The target was a GyrI-like domain-containing protein from Bacteroidota, and the sequence used here may be only one domain of it. The binder was a 64-residue minibinder made of three helices.

Target sequence: MDNFKLDKDIDLCCVKAASFPDGIGEAHKKMNSIFKGDGRRRFGVSYSYDDRILYMAGEEIMKSEKIPPGFERYILREGSYFSFYIQDFPNNISQIEKSFSILTNDPRIDENGCCVECYFPEGAKFENAKDVRCMVRIAD

Starting binder sequence: MSFEEHLEELVEEVEERLEEKGDISEERREELIESLRDMFEAAEGNDLDVAFVAIYFEMLILRN

This is the structural model for those sequences.
């Protein structure tokens, strides 16, 4: 487990999965419709809404850009995150599960925060991602 | 580890964490475990979906 710092808020262009968890793949496919191939970071965000947990596939967007129809803006908050970096995650899926089990059980995390995945290499479509950073924000 | 073994290990972990919190009714706990089993079984055959079912319940416990 390491500390990972976001120096500033990141604007994301996002689409909600129609269902959790089986809608996650389709959400990332929808993100491909706005794919620019210019090195933008790709994220997955699991968050609480009402009494449910929801998922969004997200991609970094510049402040000058408009959110296309069918997408929404989400701000990934600046701060320090506890994280695990998983190499070759398609062959190590259980490490994603184990990472978030450890992260969500740490008393120092923001209990109202999101479970965040950052996919690598930067600028790749989700189907070409090889590595993932699993992270949860540290409480203020 | 088999799919069934993975499900039972997750159920045991979730039950233990819910018991440690002690702030939910037995009826709600049973509903959550039944929902976990249903979602996990629906995810069979997709390793990523299975991992996200686990994350779903970890976050529910954290939020409650």
């Amino acid at each position: 487990m390491d500390n990972f710092k976001l120096d500033k808020d990141i604007d994301l262009c996002c689409v909600k999965a129609a269902s959790f968890p089986d809608g996650i793949g389709e959400a990332h496919k929808k993100m491909n419709s706005i794919f620019k191939g210019d090195g933008r970071r790709r994220f997955g965000v699991s968050y609480s809404y009402d009494d449910r947990i929801l998922y969004m596939a997200g991609e970094e967007i510049m402040k000058s850009e408009k959110i296309p129809p069918g997408f929404e803006r989400y701000i990934l908050r600046e701060g320090s995150y506890f994280s695990f970096y998983i190499q070759d995650f398609p062959n190590n899926i259980s490490q994603i599960e184990k990472s978030f089990s450890i992260l969500t059980n740490d008393p120092r995390i923001d209990e109202n925060g999101c479970c965040v995945e950052c996919y690598f290499p930067e600028g790749a479509k989700f189907e070409n991602a090889k590595d993932v950073r699993c992270m949860v924000r540290i409480a203020d | 580890m088999s799919f069934e073994e993975h499900l039972e290990e997750l159920v045991e972990e979730v039950e233990e964490r819910l018991e440690e919190k002690g702030d939910i009714s037995e009826e709600r706990r049973e509903e959550l475990i039944e929902s976990l089993r249903d979602m996990f079984e629906a995810a069979e055959g997709n390793d990523l979906d299975v991992a996200f079912v686990a994350i779903y319940f970890e976050m529910l416990i954290l939020r409650n």

Nothing here was measured in a laboratory: the structures were computed, and each effect was called from how a structure prediction model rated its own interface. Whether any of these designs really binds is unknown.

The site on the target combined a greasy patch with a polar rim. Phe20, Pro21 and Ile24 lay on one side, near the strand residues Ile53 and Tyr55. Ile93, Glu97, Phe100, Ser101, Thr104 and Asn105 followed one another along a helix, and Asp51 and the stretch from Ile109 to Cys114 sat in loops. In the starting model, the binder's third helix did most of the work. Its Phe52 packed against target Phe20, Ile24, Tyr55 and Glu117, its Ile55 against Phe100 and Cys115, and its Met59 against Ser46, Tyr47, Ile53 and Cys115. The first helix added hydrogen bonds from His6 to Glu97, Glu13 to Ser101 and Arg17 to Asn105. This design was the first template, a word used below for the best design so far.

The first mutant carried one replacement, Tyr56 to Ala, in the middle of helix 3. Tyr56 had packed on target Phe20 and Ile53. Swapped into the template, the replacement was predicted to impair binding to the target, so the template stayed as it was. The model gave no reliable position for Ala56. A likely reason is lost bulk, since alanine cannot fill the space of a tyrosine ring beside two hydrophobic residues.

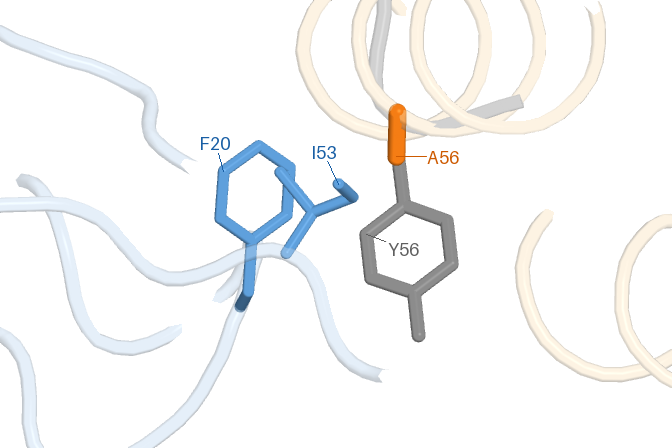
Close-up of Tyr56 to Ala laid onto the earlier design's pose, with the old side chain in gray, the new one in orange and target residues Phe20 and Ile53 in blue. Throughout, dashed lines are the polar contacts of just the one model drawn; a bond that most other predictions lack is treated as absent in the text.

The next mutant changed three residues towards the end of helix 3: Glu58 to Gln, Leu62 to Asp and Arg63 to Tyr. Glu58 had touched target Ser101, Leu62 had rested on Glu111, and Arg63 had hydrogen-bonded to Ser48. The predicted affinity conferred by this trio trailed that of the template, which was kept. None of the new side chains was placed with confidence. Asp62 may have been one source of trouble, as it would bring a negative charge towards the target's own Glu111, but the three effects were not separated.

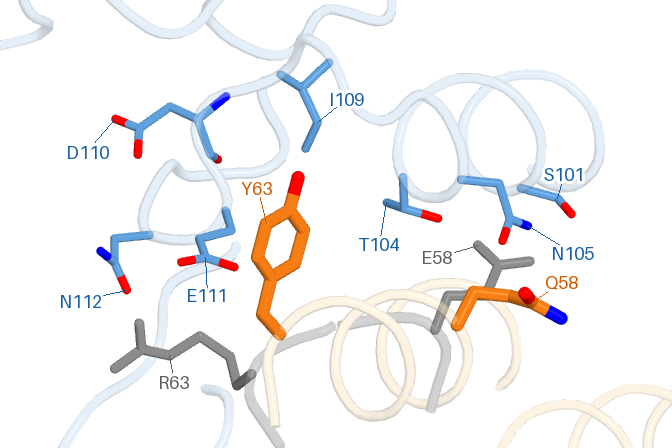
Close-up of Arg63 to Tyr and Glu58 to Gln laid onto the earlier design's pose, with target residues including Ser101, Asn105 and Glu111.

Another triple mutant of the same template combined Phe52 to Leu, Glu58 to Phe and Met59 to Phe. Phe52 and Met59 were two of the broadest hydrophobic contacts described above, while Glu58 lay against target Ser101. The result was predicted to be a worse binder, and the template did not change. The new side chains could not be placed reliably, so the contacts do not show which replacement was responsible.

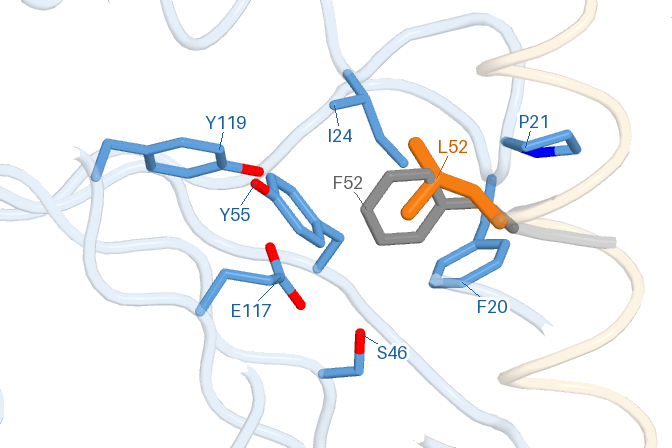
Close-up of Phe52 to Leu laid onto the earlier design's pose, with target residues including Phe20, Ile24, Tyr55 and Glu117.

A double mutant then paired Glu31 to Arg, in helix 2, with Leu62 to Ala. Glu31 had made no steady contact with the target, and Leu62 had packed on Glu111. Due to these replacements, the interaction was predicted to be reinforced, and the mutant became the new template. Arg31 formed a salt bridge with target Asp51, while Ala62 packed on Thr104. Leu32 of the binder now met Asp51 and Met39 met Phe20, although Met59 lost Ile53. The opposite charges of Arg31 and Asp51 offer a plausible reason for the gain, but Ala62 may have shared in it.

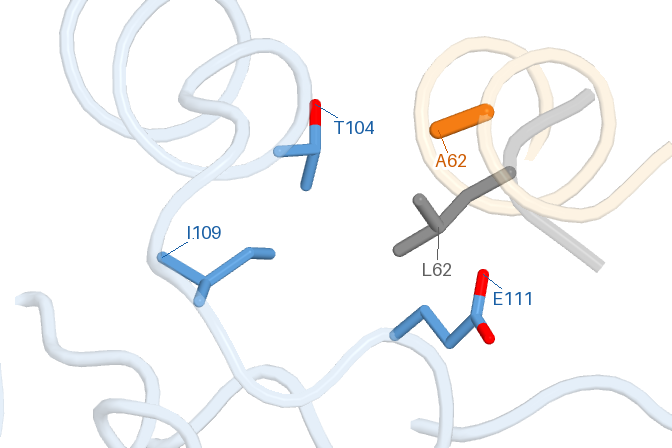
Close-up of Leu62 to Ala, with target residues Thr104, Ile109 and Glu111.

In the new template, Phe52 still packed on target Phe20, Ile24, Tyr55 and Glu117, and Met59 on Ser46, Tyr47 and Cys115. The next mutant replaced them with Tyr52 and Ile59. Swapped in together, Phe52 to Tyr and Met59 to Ile were predicted to impair binding severely, and neither was kept. Both new side chains lacked a trustworthy position. Tyrosine's added hydroxyl may have suited this largely hydrophobic pocket poorly, though Ile59 could equally have been at fault.

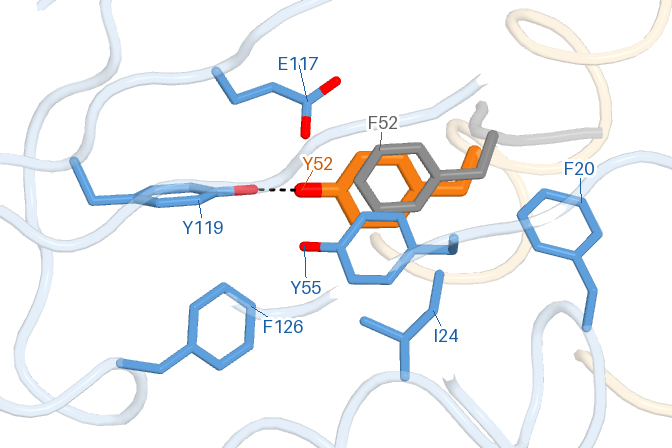
Close-up of Phe52 to Tyr, with target residues including Phe20, Ile24, Tyr55 and Phe126.

Two arginines were tried next, Met39 to Arg in helix 2 and Tyr56 to Arg in helix 3. Met39 had packed on target Phe20 and Pro21, and Tyr56 on Phe20 and Ile53. The predicted affinity conferred by the pair trailed far behind that of the template, which was retained. The model was unsure where either arginine would go. At position 56, a charged group would have faced hydrophobic Phe20 and Ile53 with no evident partner, which probably counted against it.

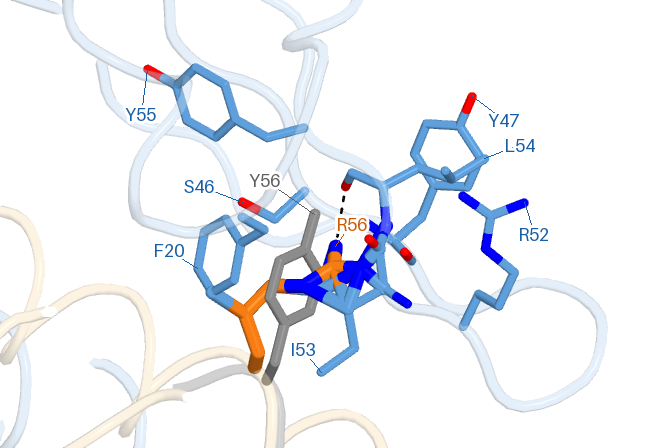
Close-up of Tyr56 to Arg, with target residues including Phe20, Tyr47 and Ile53.

The following mutant joined Asp49 to Leu with Glu58 to Phe, both in helix 3. Asp49 had packed on target Pro21, while Glu58 had touched Ser101 and hydrogen-bonded to Asn105. It was predicted to be a far better binder, and both replacements were carried forward. Leu49 kept the contact with Pro21, and Phe58 packed on Phe100, Ser101 and Thr104. The whole pose shifted as well: Arg17 moved its hydrogen bonds from Asn105 to Ser101, including the backbone there, and His6 packed on Glu97, while Leu32 lost Asp51 and Met39 lost Phe20. Trading two charged side chains for hydrophobic ones beside Pro21 and Phe100 probably helped, but their shares cannot be told apart.

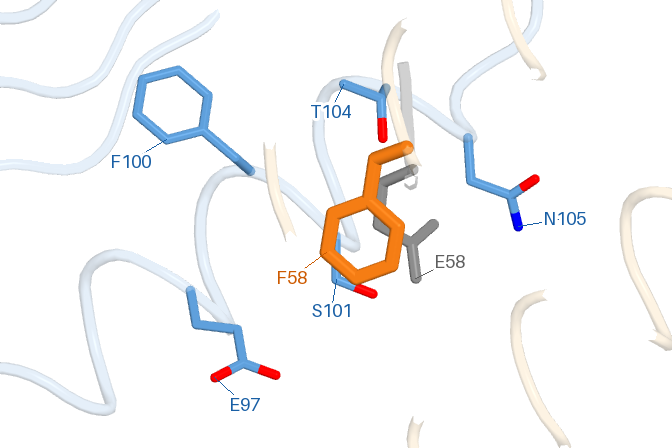
Close-up of Glu58 to Phe, with target residues including Phe100, Ser101, Thr104 and Asn105.

Phe52 to Leu was then tested alone in this improved template, where Phe52 still packed on target Phe20, Ile24, Tyr55 and Glu117. Due to this single replacement, the interaction was predicted to be badly undermined, and Phe52 was kept. Leu52 had no confident placement. With the surrounding residues unchanged, the smaller, non-aromatic side chain may have filled the pocket less well.

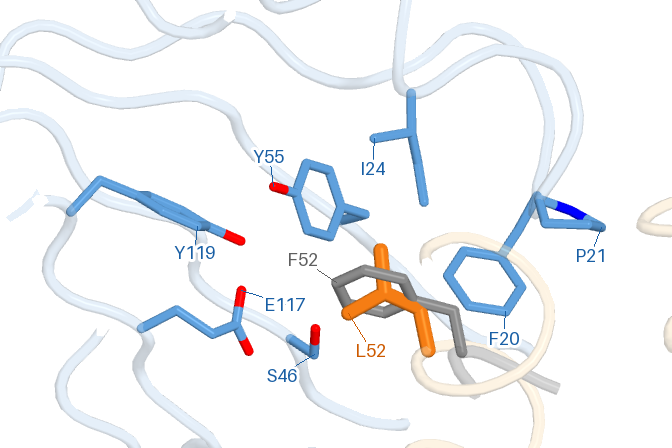
Close-up of Phe52 to Leu, with target residues including Phe20, Ile24, Tyr55 and Glu117.

Two small residues of helix 3 were enlarged in the next mutant, Ala51 to His and Val53 to Tyr. Ala51 had only grazed target Ile93 and Glu97, and Val53 had packed on Pro21. Swapped into the template, the pair was predicted to impair binding strongly, and it was dropped. Neither new side chain settled in a dependable position. Crowding is the likeliest cause, because both replacements added a bulky ring where a small side chain had sat close to the target.

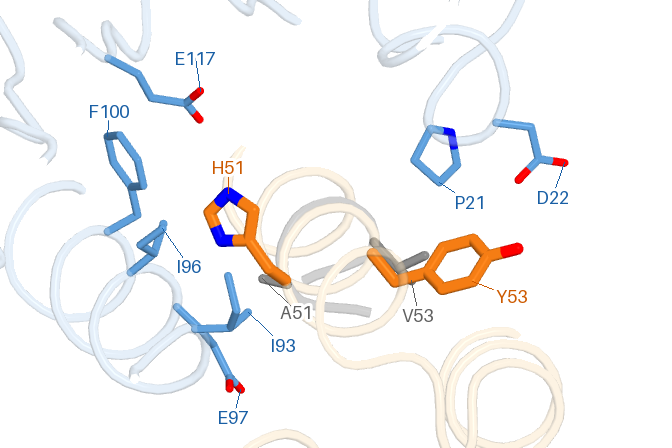
Close-up of Ala51 to His and Val53 to Tyr, with target residues including Pro21, Ile93 and Glu97.

Tyr56 to Ala returned on its own, now in a template that also held Arg31, Leu49, Phe58 and Ala62. Tyr56 again packed on target Phe20 and Ile53. This time the predicted affinity conferred by the replacement exceeded that of the template, and Ala56 was carried forward. Ala56 still reached Phe20 and Ile53, Leu32 regained Asp51, and Met39 regained Phe20 and Pro21. In exchange, Phe52 gave up Phe20 and Glu117, and Phe58 gave up Phe100. The smaller residue may have let helix 2 contribute more in this altered setting, which would explain why the same replacement had fared differently before.

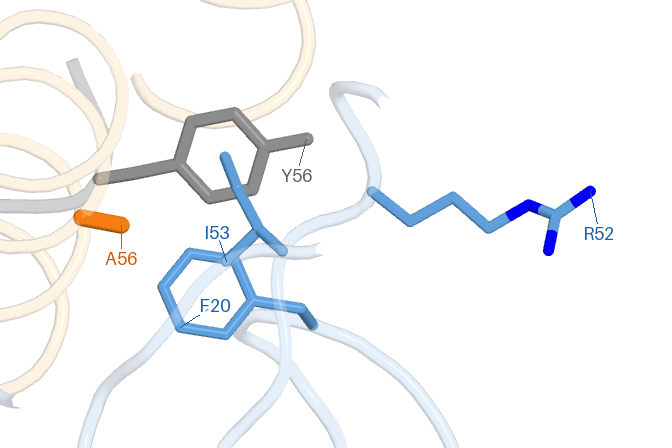
Close-up of Tyr56 to Ala, with target residues Phe20, Arg52 and Ile53.

The next mutant had Arg17 to Lys in helix 1 and Leu32 to Glu in helix 2. By now Arg17 hydrogen-bonded to target Ser101, its backbone included, and to Thr104, and it packed on Ser101 and Asn105. Leu32 packed on Asp51. The mutant was predicted to be a far worse binder, so the template stood. The model placed neither Lys17 nor Glu32 with confidence. Glu32 would have set a negative charge near the negative Asp51, a probable source of repulsion, but the part played by Lys17 is unknown.

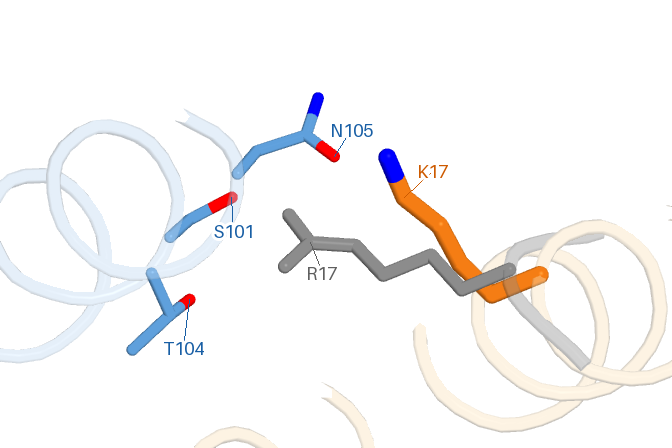
Close-up of Arg17 to Lys laid onto the earlier design's pose, with target residues Ser101, Thr104 and Asn105.

Arg17 was changed again, this time to Gln, along with Ala43 to Leu and Ala62 to Val. Arg17 had the same bonds as before, Ala43 lightly met target Pro21, and Ala62 lightly met Thr104 and Ile109. Due to these replacements, the interaction was predicted to be heavily undermined, and none was kept. No dependable contacts were modelled for the new residues. Glutamine has fewer hydrogen-bonding groups than arginine, as lysine does, and may not have replaced the network around Ser101, though the two added hydrophobic side chains could also have done harm.

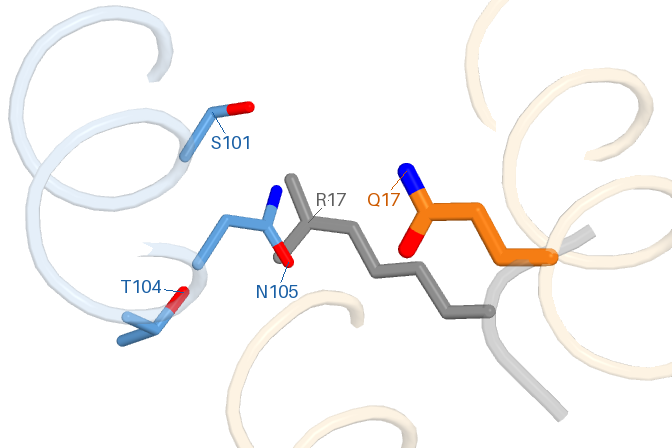
Close-up of Arg17 to Gln, with target residues Ser101, Thr104 and Asn105.

Met39 to Ala and Asp47 to Pro came next, in helices 2 and 3. Met39 had packed on target Phe20, Pro21 and Ile53, and Asp47 on Ile93. Swapped into the template, they were predicted to impair binding, and the template was unchanged. Pro47 still packed on Ile93, but Ala39 only grazed Pro21. The lost contact with Phe20 is a reasonable suspect, although proline may have had an effect of its own.

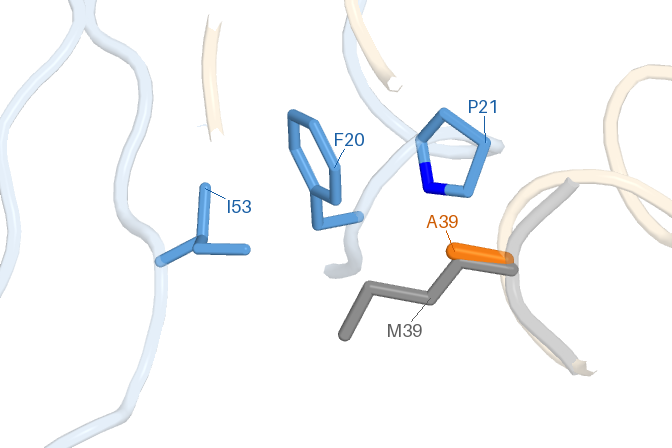
Close-up of Met39 to Ala, with target residues Phe20, Pro21 and Ile53.

A single replacement in helix 1, Glu15 to Arg, reversed a charge at a position with no steady target contact. The predicted affinity it conferred about equalled that of the template, which was kept. Arg15 made no steady contact either, so its distance from the target probably explains the small effect.

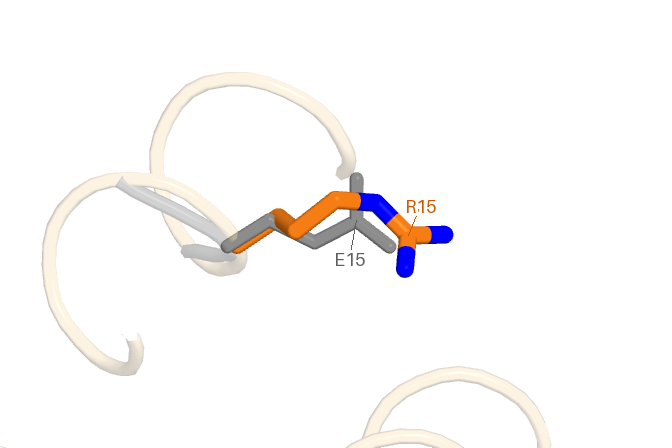
Close-up of Glu15 to Arg, with no target residue near enough to be drawn.

A triple mutant then brought together Met39 to Phe, Ala42 to Asn and Met59 to Ile. Met39 had its three contacts with target Phe20, Pro21 and Ile53, Ala42 lay lightly against Pro21 and Asp22, and Met59 packed on Tyr47 and Cys115. It was predicted to be a far worse binder and was not carried forward. Phe39 nevertheless kept all three contacts, Asn42 still grazed Pro21, and Ile59 even added Ser46. Elsewhere Leu10 gained Glu97, while His6 and Ala54 lost it and Leu32 lost Asp51. These modest shifts do not account for so large a predicted drop.

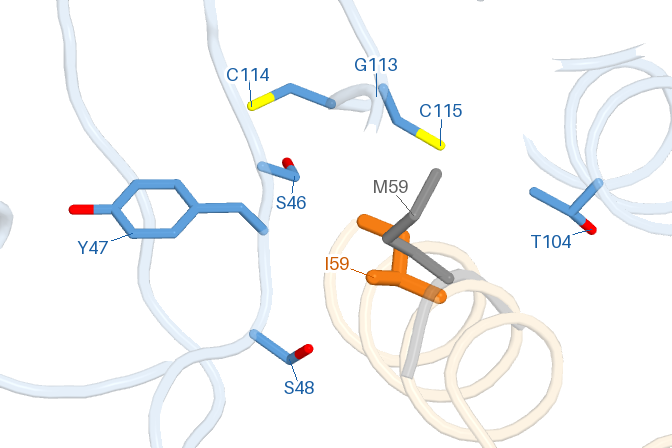
Close-up of Met59 to Ile, with target residues including Ser46, Tyr47 and Cys115.

The next mutant combined Met39 to Asp, Phe52 to Leu and Ile55 to Ala. Met39 had packed on target Phe20, Pro21 and Ile53, Phe52 on Ile24 and Tyr55, and Ile55 on Phe100 and Cys115. Due to these replacements, the interaction was predicted to be reinforced, and all three entered the template. Asp39 kept Phe20 and Pro21, Leu52 kept its two contacts and added Glu117, and Ala55 kept Phe100. Ala42 now packed on Pro21, and Ala51 on Ile96 and Glu97. Trimming positions 52 and 55 together may have allowed closer packing nearby, but no single replacement can be credited.

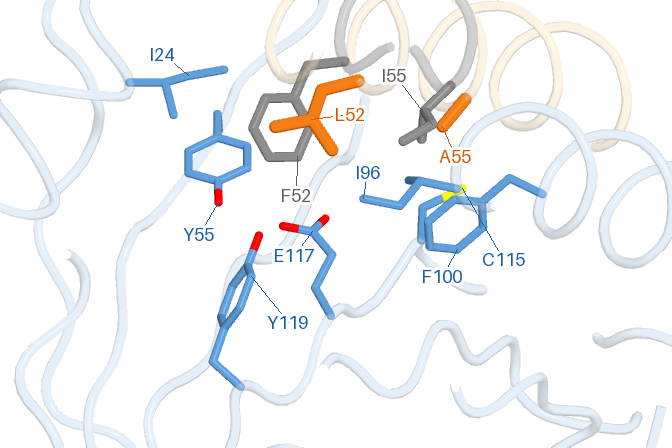
Close-up of Phe52 to Leu and Ile55 to Ala, with target residues including Ile24, Tyr55, Phe100 and Glu117.

From that template, a mutant was made with Arg28 to Leu in helix 2 and Arg63 to Val in helix 3. Arg28 had formed a salt bridge with target Asp51, and Arg63 had hydrogen-bonded to the backbone of Asn112 and Gly113 while packing on Asn112. Swapped in, the two replacements were predicted to leave binding about the same, and the template was retained. Leu28 packed on Asp51, Val63 on Glu111 and Met59 on Val136, while Leu32 lost Asp51. Arg31 now formed a salt bridge with Asp51, which may have made up for the charge lost at position 28.

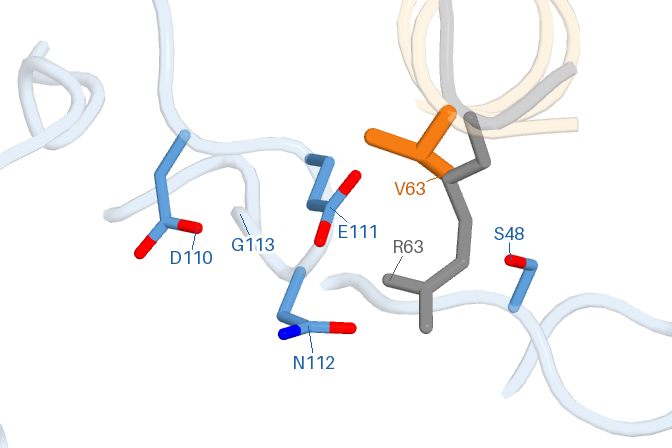
Close-up of Arg63 to Val, with target residues including Ser48, Glu111, Asn112 and Gly113.

The overall best design was therefore the mutant with Asp39, Leu52 and Ala55, built on the earlier Arg31, Leu49, Ala56, Phe58 and Ala62. It was predicted to bind far better than the starting design, and its interface was modelled with confidence.

Final binder sequence: MSFEEHLEELVEEVEERLEEKGDISEERRERLIESLRDDFEAAEGNDLLVALVAAAFFMLIARN

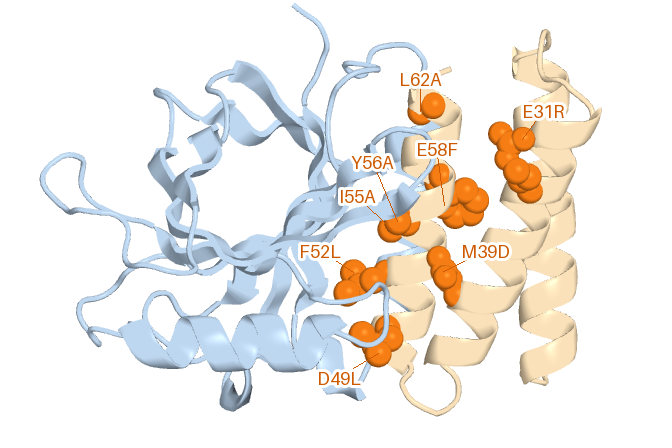
The whole final complex, with the target in pale blue, the binder in pale orange and the side chains that differ from the start shown as orange spheres.

Taken together, the predictions favored a binder whose third helix lies closely against the target's greasy patch. Position 49 seemed to want a hydrophobic side chain for target Pro21 and Ile24, and position 58 an aromatic one beside Ser101 and Thr104, though the two were adopted together, and Phe58 had appeared in a weaker combination earlier. Small residues suited positions 51, 55 and 56 in the final setting, near Glu97, Phe100 and Phe20. Context mattered, however: Ala56 was unfavorable at first and favorable later, and Leu52 was unfavorable alone but accepted alongside Asp39 and Ala55. Met59 was best left alone, as every mutant that changed it was predicted to be worse, always in company with other replacements.

Around this core, the predictions favored arginine at position 17, facing Ser101 and Thr104, and positive charge on helix 2 near Asp51, where Arg28 and Arg31 appeared able to stand in for each other. Position 39 accepted aspartate in the final combination, while alanine, arginine and phenylalanine all appeared in weaker mutants. Things to avoid were arginine at position 56 against Phe20 and Ile53, negative charge close to Asp51 or Glu111, and bulky rings at positions 51 and 53, with the caution that most of these were tested only in combination.